The site on this FrmR-family DNA-binding transcriptional regulator from Bacillota is a largely helical surface where nonpolar side chains lie among lysines, glutamates and glutamines. A binder has to cover the greasy parts while leaving the polar groups either a partner or access to water.

Target sequence: MSSKKGEHNHEHDSGHIHSHVHYHSPEIKKKQINRLSKAIGHLNHVKTMIEEDEDCADVLMQLSAVNSALKSLGKEIINEHMTHCIIHAIEDGDTTAVEEFQKAVQKFI

Starting design, a minibinder of 90 residues: GFSRKNAELLLRAAETMLQIVEAFPGSADGSAEIELIAGGDEDADEEVVYRMLRRRVRLLPKILDASRSVQEEFKRRLRSNIRHFRSLLQ

Modelled complex:
């Protein structure tokens, strides 16, 4: 006689995760990696500009553009994590997860 | 009312959203328009406030792309929530 009826998983009640390492859909991960790769390529260009003694104002303009791209990427990462981290912490009553996320945001901004 | 733990969580979430909107303002004429839900948060029970704040968390990406006036109204509501949650924790 099977007792499978009436056995429902309890894993949802204990399935929240405090880790800041999140697995993403392959599409989101690919998009983030592509944006980061573009910033790395742009930084390599800035490095070459400095090696070739290009004008300081031009170097700073390009470095500022890279900084803006990285800040925009950080904003997307923050937004993606906000929904999952904060809502799960609120539902589970986990003040430590919210405080850790708040500190990470403060350090980045 | 609220448990102390839940009031603390709601406070931290509202503070974090406010910090994010202040740090990443959109352009002066942001392209996204969002209807913000009016709320009487002073008398709402805990479950209603949870749902409202959860909804605001889900709206945050759109708020960052919204017009300045929408962003200022969102921040005003967050500041009101923060004052309320702080009063609950005293």
């Amino acid at each position: 006689m099977s007792s499978k009826k009436g056995e429902h998983n309890h894993e949802h009640d204990s399935g929240h995760i405090h880790s800041h390492v999140h697995y993403h859909s392959p599409e989101i991960k690919k998009k983030q990696i592509n944006r980061l790769s573009k910033a790395i390529g742009h930084l390599n260009h800035v490095k070459t500009m400095i090696e070739e003694d290009e004008d300081c104002a031009d170097v700073l303009m390009q470095l500022s553009a890279v900084n803006s791209a990285l800040k925009s990427l950080g904003k997307e990462i923050i937004n993606e994590h906000m929904t999952h981290c904060i809502i799960h912490a609120i539902e589970d009553g986990d003040t430590t997860a919210v405080e850790e996320f708040q500190k990470a945001v403060q350090k980045f901004i | 009312g609220f448990s102390r733990k839940n009031a603390e969580l709601l406070l931290r979430a509202a503070e974090t959203m406010l910090q994010i909107v202040e740090a990443f303002p959109g352009s002066a004429d942001g392209s996204a328009e969002i209807e913000l839900i009016a709320g009487g948060d002073e008398d709402a029970d805990e479950e209603v406030v949870y749902r409202m704040l959860r909804r605001r968390v889900r709206l945050l990406p759109k708020i960052l792309d919204a017009s300045r006036s929408v962003q200022e109204e969102f921040k005003r509501r967050l500041r009101s929530n923060i004052r309320h949650f702080r009063s609950l924790l005293q």

All structures and outcomes here are computed rather than measured, with each effect reflecting how a predicted interface is rated. Every step edits the incumbent, the best design so far, and is compared with it.

## Step 1: R58F

Binder Arg58, in helix 2, has no assignable contacts, because the starting design cannot be placed reliably on the target. With R58F, computed binding is essentially unchanged, and the edit is not kept. The phenylalanine rests on target Ile87, but this contact brings no evident advantage.

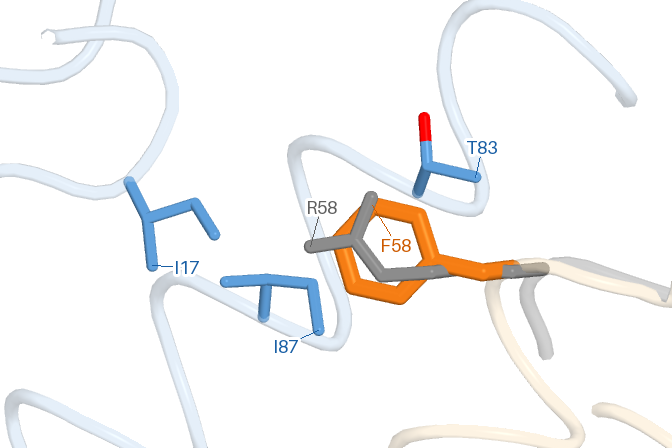
R58F near target Ile17, Thr83 and Ile87, with the old side chain gray, the new one orange and target residues blue. Each close-up shows one of several predicted models, with close polar atoms joined by dashes; only those that persist from model to model count as bonds in the text.

## Step 2: E8D+F24D

Aspartate replaces binder Glu8 in helix 1 and Phe24 in the following loop, neither with defined partners yet. The pair is predicted to diminish binding and is dropped. Placement remains uncertain, so contacts cannot explain the result.

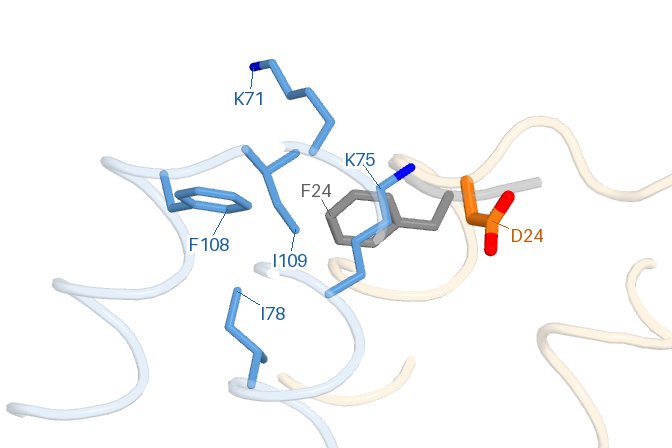
F24D with target Lys71, Lys75, Ile78, Phe108 and Ile109.

## Step 3: Q19S+F24Q

In the same unplaced binder, Gln19 in helix 1 shrinks to serine and Phe24 becomes glutamine. Computed binding goes down, and the starting design stays. No clear binding mode emerges, and the two effects cannot be separated.

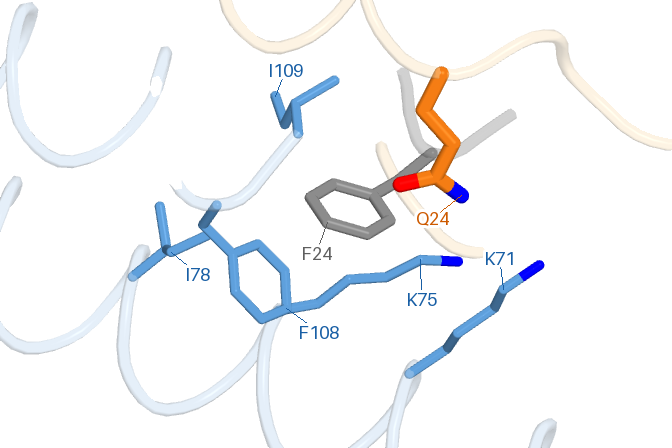
F24Q with target Lys71, Lys75, Ile78, Phe108 and Ile109.

## Step 4: Y50L

Binder Tyr50 in helix 2, also without known partners, trades its phenol for a smaller aliphatic group. Y50L is predicted to boost binding and joins the incumbent. The binder now has a defined position, in which Leu50 only grazes target Ile90. So light a contact explains little, though removing the bulky ring may let the helix settle.

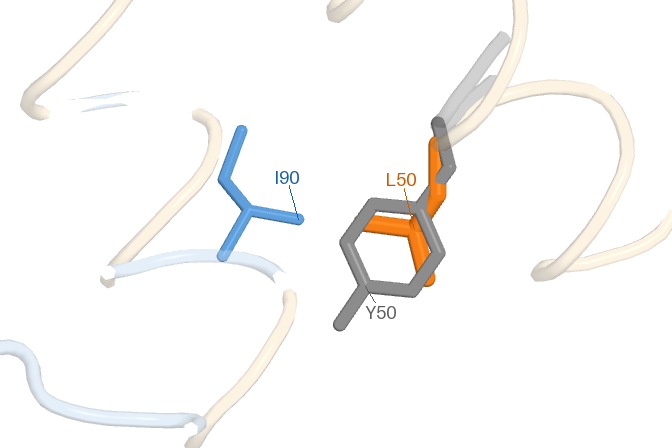
Y50L beside target Ile90.

## Step 5: F24R

Binder Phe24 now lies against target Lys75 and Ile78. F24R is strongly disfavored by the calculation and is discarded. The complex loses its defined arrangement, plausibly because a ring covering nonpolar surface has become a positive charge beside a lysine.

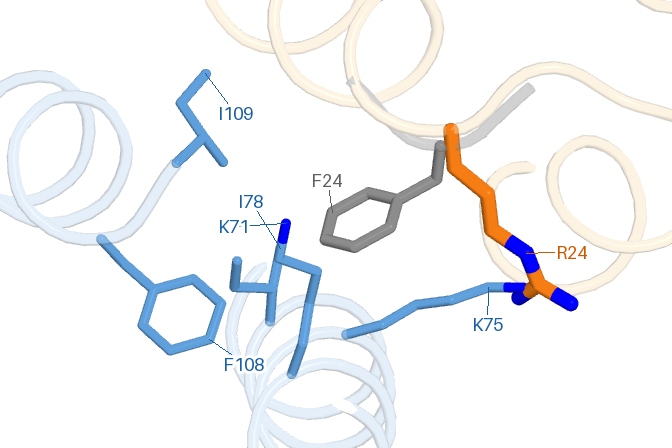
F24R laid onto the earlier design's pose, with target Lys71, Lys75 and Ile78.

## Step 6: E22A+V57R

Binder Glu22 in helix 1 has no lasting partner, whereas Val57 in helix 2 nestles among target Met82, Thr83, Ile86 and Ile87. With both edited, computed binding goes down sharply and the incumbent stands. The variant has no reliable placement. A long, charged arginine in that mostly hydrophobic patch is the likelier cause, though it is not tested alone.

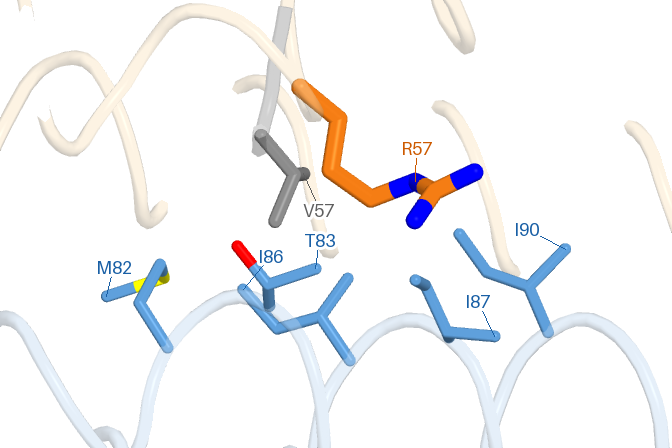
V57R with target Met82, Thr83, Ile86, Ile87 and Ile90.

## Step 7: R12Y

In helix 1, binder Arg12 lightly brushes target Val98, Glu99 and Gln102. R12Y is predicted to diminish binding and is set aside. The binder's position becomes uncertain; perhaps a broad, rigid ring fits this spot poorly.

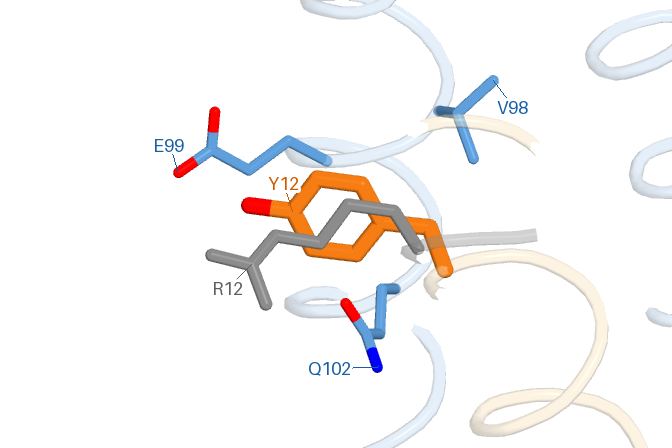
R12Y with target Val98, Glu99 and Gln102.

## Step 8: V57I

This edit adds one carbon to binder Val57, which meets target Met82, Thr83, Ile86 and Ile87. The calculation disfavors it, so valine stays. No dependable contacts remain to inspect, but since isoleucine is also hydrophobic, a limit on size or shape seems likely.

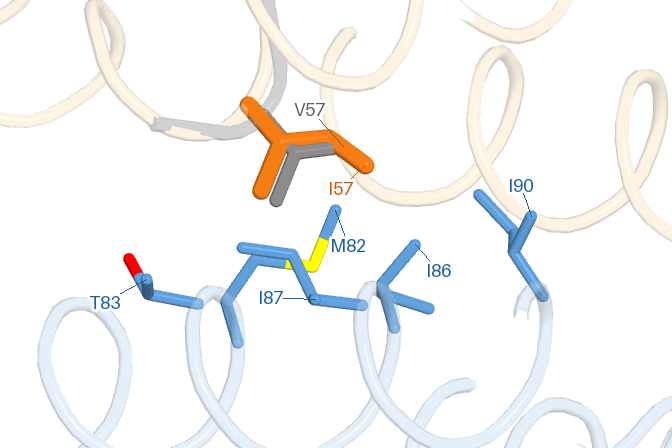
V57I with target Met82, Thr83, Ile86, Ile87 and Ile90.

## Step 9: M17Y

Binder Met17 in helix 1 leans on target Met82. Computed binding goes down with M17Y, which is not kept. The variant cannot be docked with confidence, possibly because tyrosine cannot adapt to the space as flexible methionine does.

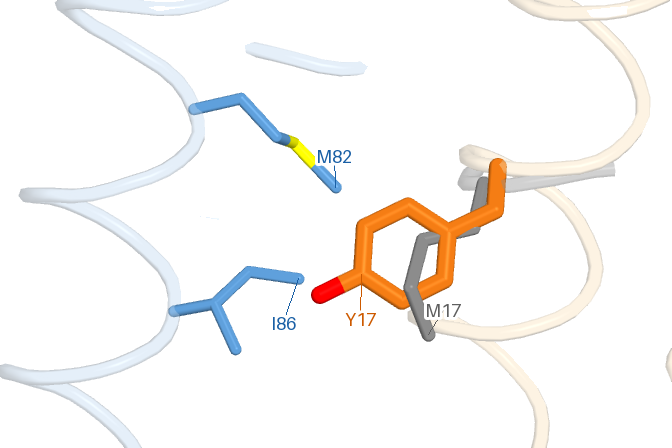
M17Y with target Met82 and Ile86.

## Step 10: A7L+Q19M

Both edits make binder helix 1 more hydrophobic. Ala7 has no consistent target contact, and Gln19 touches target Gln106. The pair is favored by the calculation and carried forward. Leu7 still has no steady partner, while Met19 reaches target Val105, Gln106 and Ile109, and binder Phe24 picks up target Lys71. The methionine's nonpolar packing is a plausible cause, but leucine could contribute through the binder's fold.

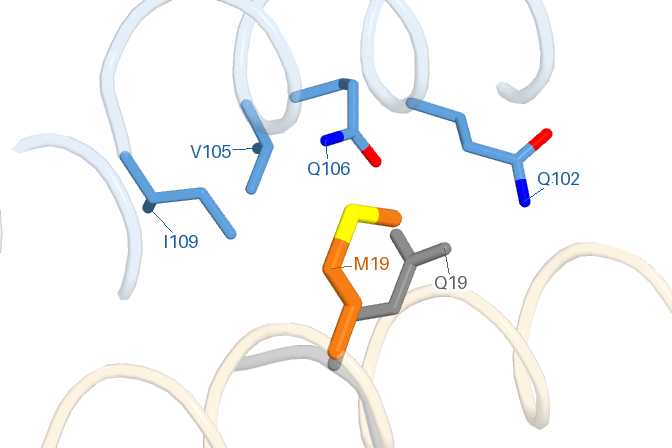
Q19M with target Gln102, Val105, Gln106 and Ile109.

## Step 11: V57N

Binder Val57, currently against target Met82, Thr83 and Ile86, becomes a polar amide. This is predicted to diminish binding and is dropped. Asn57 still meets target Met82 and Ile86, where it probably sheds water without gaining hydrogen bonds in return.

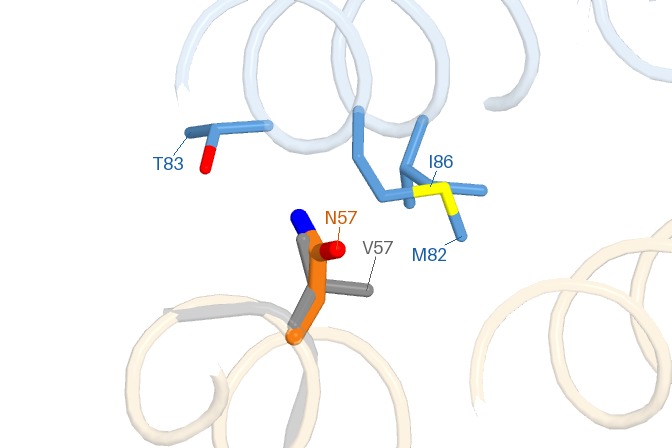
V57N with target Met82, Thr83 and Ile86.

## Step 12: A13V

Binder Ala13 in helix 1 touches target Ile86. Computed binding goes up with A13V, giving a new incumbent. Val13 contacts target Ile90 and Val98 instead, and may fill space that alanine leaves empty.

Other contacts shift too. Binder Leu9 moves from target Ala89 to Gly93, and binder Arg54 and Val57 gain target Glu91 and Ile87, respectively. Binder Thr16 leaves target Met82, and binder Leu53 leaves target Ile86.

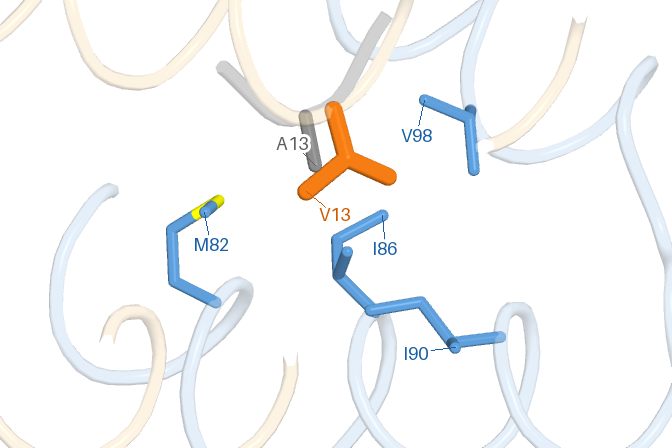
A13V with target Met82, Ile86, Ile90 and Val98.

## Step 13: R12P

Binder Arg12 now lies along target Val98 and Glu99, forming a salt bridge with the latter. R12P leaves computed binding about level, and arginine is retained. Pro12 touches only target Val98, and binder Arg54 loses target Glu91. The salt bridge apparently adds little, although proline's tendency to disrupt helices remains a general concern.

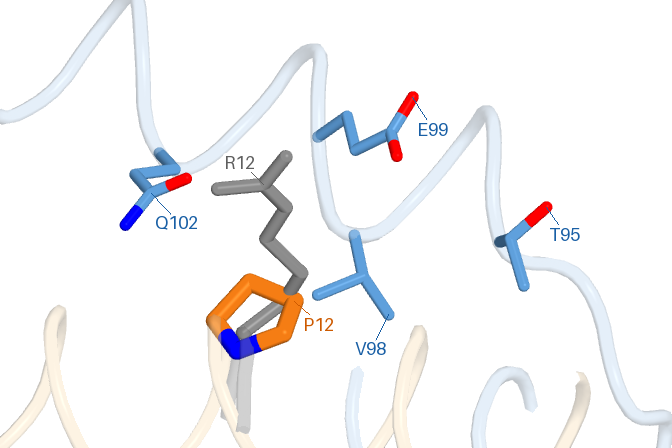
R12P with target Thr95, Val98, Glu99 and Gln102.

## Step 14: L9Y

Binder Leu9 in helix 1 sits against target Ile90, Gly93 and Val98. L9Y is predicted to diminish binding greatly and is rejected. Tyr9 exchanges target Gly93 for Thr95. Binder Thr16 regains target Met82, but binder Val13 and Arg54 lose target Ile90 and Glu91, respectively. The larger ring may wedge this end of the interface apart.

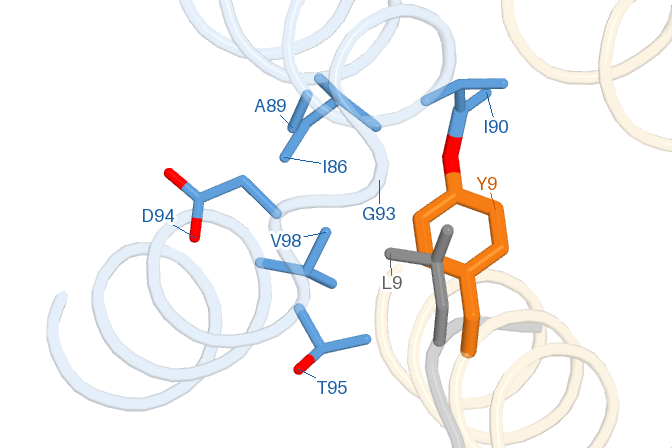
L9Y with target Ile90, Gly93, Thr95 and Val98.

## Step 15: V57T

A hydroxyl replaces one methyl of binder Val57, which now contacts target Met82 and Ile87. Computed binding goes down, and valine again stays. Thr57 keeps those partners and adds target Ile86, while binder Arg54 loses target Glu91. With shape nearly preserved, burying a polar group is the likely cost.

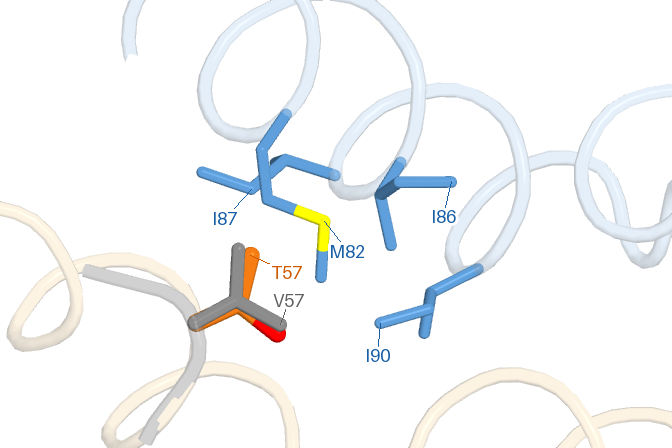
V57T with target Met82, Ile86, Ile87 and Ile90.

## Step 16: T16L+L53M

Binder Thr16 in helix 1 touches target Phe101, and binder Leu53 in helix 2 has no persistent partner. Together the edits are predicted to boost binding, and both are kept. Leu16 spans target Met82, Ile86, Phe101, Gln102 and Val105, while Met53 makes no stable contact. Broader hydrophobic burial probably outweighs a lost hydrogen bond from binder Glu15 to target Gln102, though neither edit is isolated.

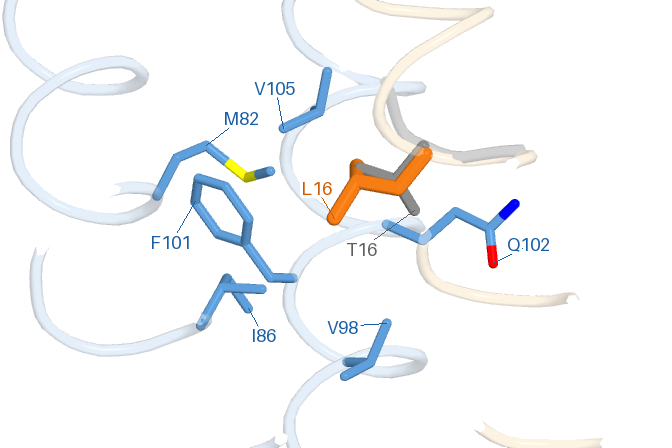
T16L with target Met82, Ile86, Phe101, Gln102 and Val105.

## Step 17: V13F+L64Y

Aromatic rings replace binder Val13, against target Ile90 and Val98, and binder Leu64 in helix 2, against target Lys75. The calculation strongly disfavors the pair, leaving the incumbent in place.

Phe13 meets target Met82, Cys85, Ile86 and Val98, and Tyr64 adds a hydrogen bond to target Asn79. Binder Leu9 and Phe24 find new partners, while binder Leu16 and Met19 lose target Ile86 and Gln102, respectively. Added bulk may displace helix 1, but either edit could be responsible.

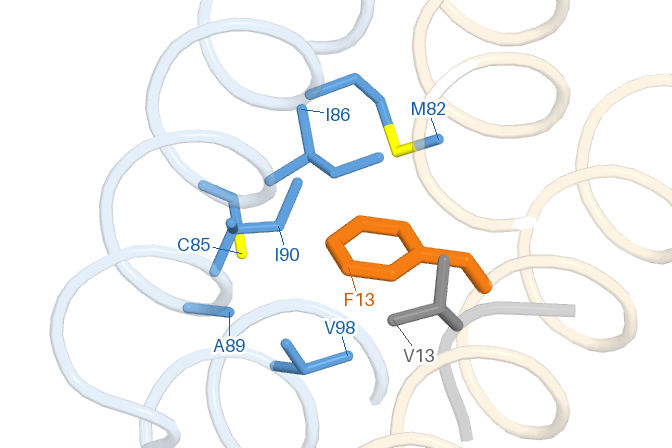
V13F with target Met82, Cys85, Ile86, Ile90 and Val98.

## Step 18: L16N

Binder Leu16, surrounded by target Met82, Ile86, Phe101, Gln102 and Val105, becomes an amide of similar size. Computed binding goes down steeply, so leucine remains. The binder no longer has a trustworthy placement, which suggests that this position needs a hydrophobic side chain.

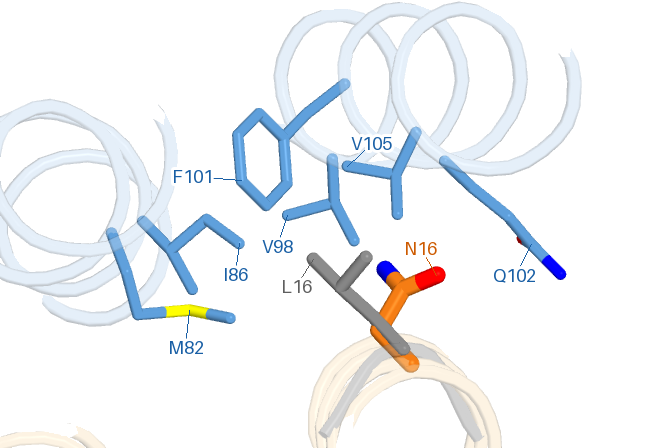
L16N with target Met82, Ile86, Phe101, Gln102 and Val105.

## Step 19: A23V+F24M

Binder Ala23, ending helix 1, touches target Ile109 and hydrogen-bonds through its backbone to target Lys71. Binder Phe24 covers target Lys71, Lys75 and Ile78. The double edit is predicted to diminish binding greatly and is not kept.

Both positions lose target Lys71, although Met24 gains target Asn79. Contacts also change along the helix: binder Leu16 loses target Met82 and Val105, and binder Met19 loses target Ile109. Either edit may have unseated helix 1.

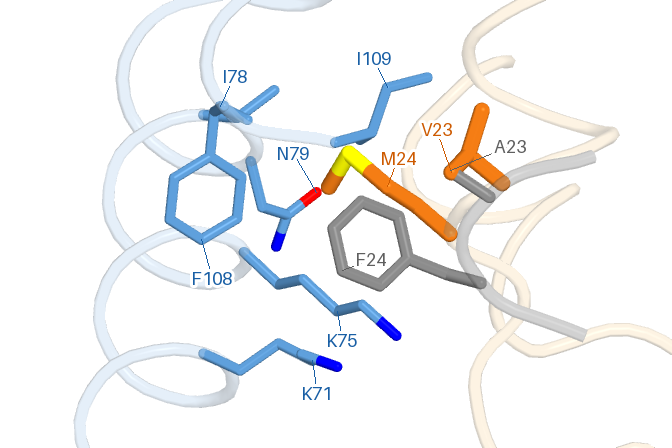
A23V+F24M with target Lys71, Lys75, Ile78, Asn79 and Ile109.

## The resulting design

The best design carries A7L+A13V+T16L+Q19M+Y50L+L53M. Its computed binding is far better than that of the start, and its interface is predicted with confidence.

Final sequence: GFSRKNLELLLRVAELMLMIVEAFPGSADGSAEIELIAGGDEDADEEVVLRMMRRRVRLLPKILDASRSVQEEFKRRLRSNIRHFRSLLQ

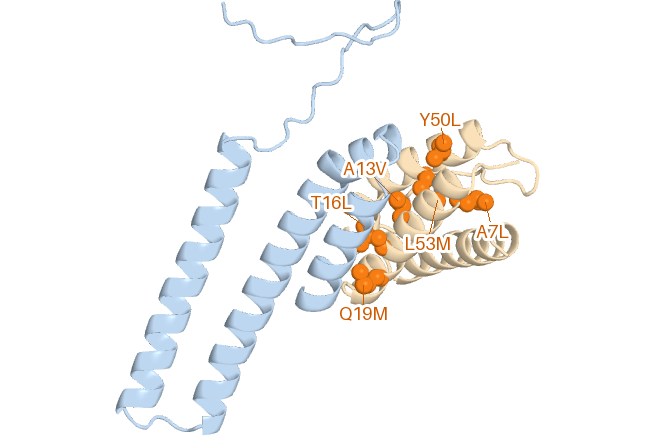
The final complex, with the target pale blue, the binder pale orange and side chains that differ from the start as orange spheres.

## What this target wants

The predictions favor a closely fitted hydrophobic stripe on binder helix 1. At its center, Leu16 lies over target Met82, Ile86, Phe101 and Val105. Binder Leu9 and Val13 cover the region around target Ile90, while binder Met19 reaches target Val105 and Ile109. Binder Ile20 and Phe24 meet target Ile78, and a small residue at 23 beside phenylalanine at 24 is the preferred ending among those tried.

On binder helix 2, the predictions favor compact, nonpolar valine at 57, facing target Met82 and Ile87, and leucine over tyrosine at 50. Binder Arg54, Arg58, Leu60, Pro61 and Leu64 extend this face. The salt bridge from binder Arg12 to target Glu99 appears dispensable, and that from binder Asp65 to target Lys75 is untested.

The calculations argue against polar side chains at binder positions 16, 24 and 57, extra bulk at 57, and tyrosine at 9, 12 or 17. Aromatic rings at 13 and 64 are disfavored at least in combination. Added nonpolar surface is expected to help only where its shape fits the space available.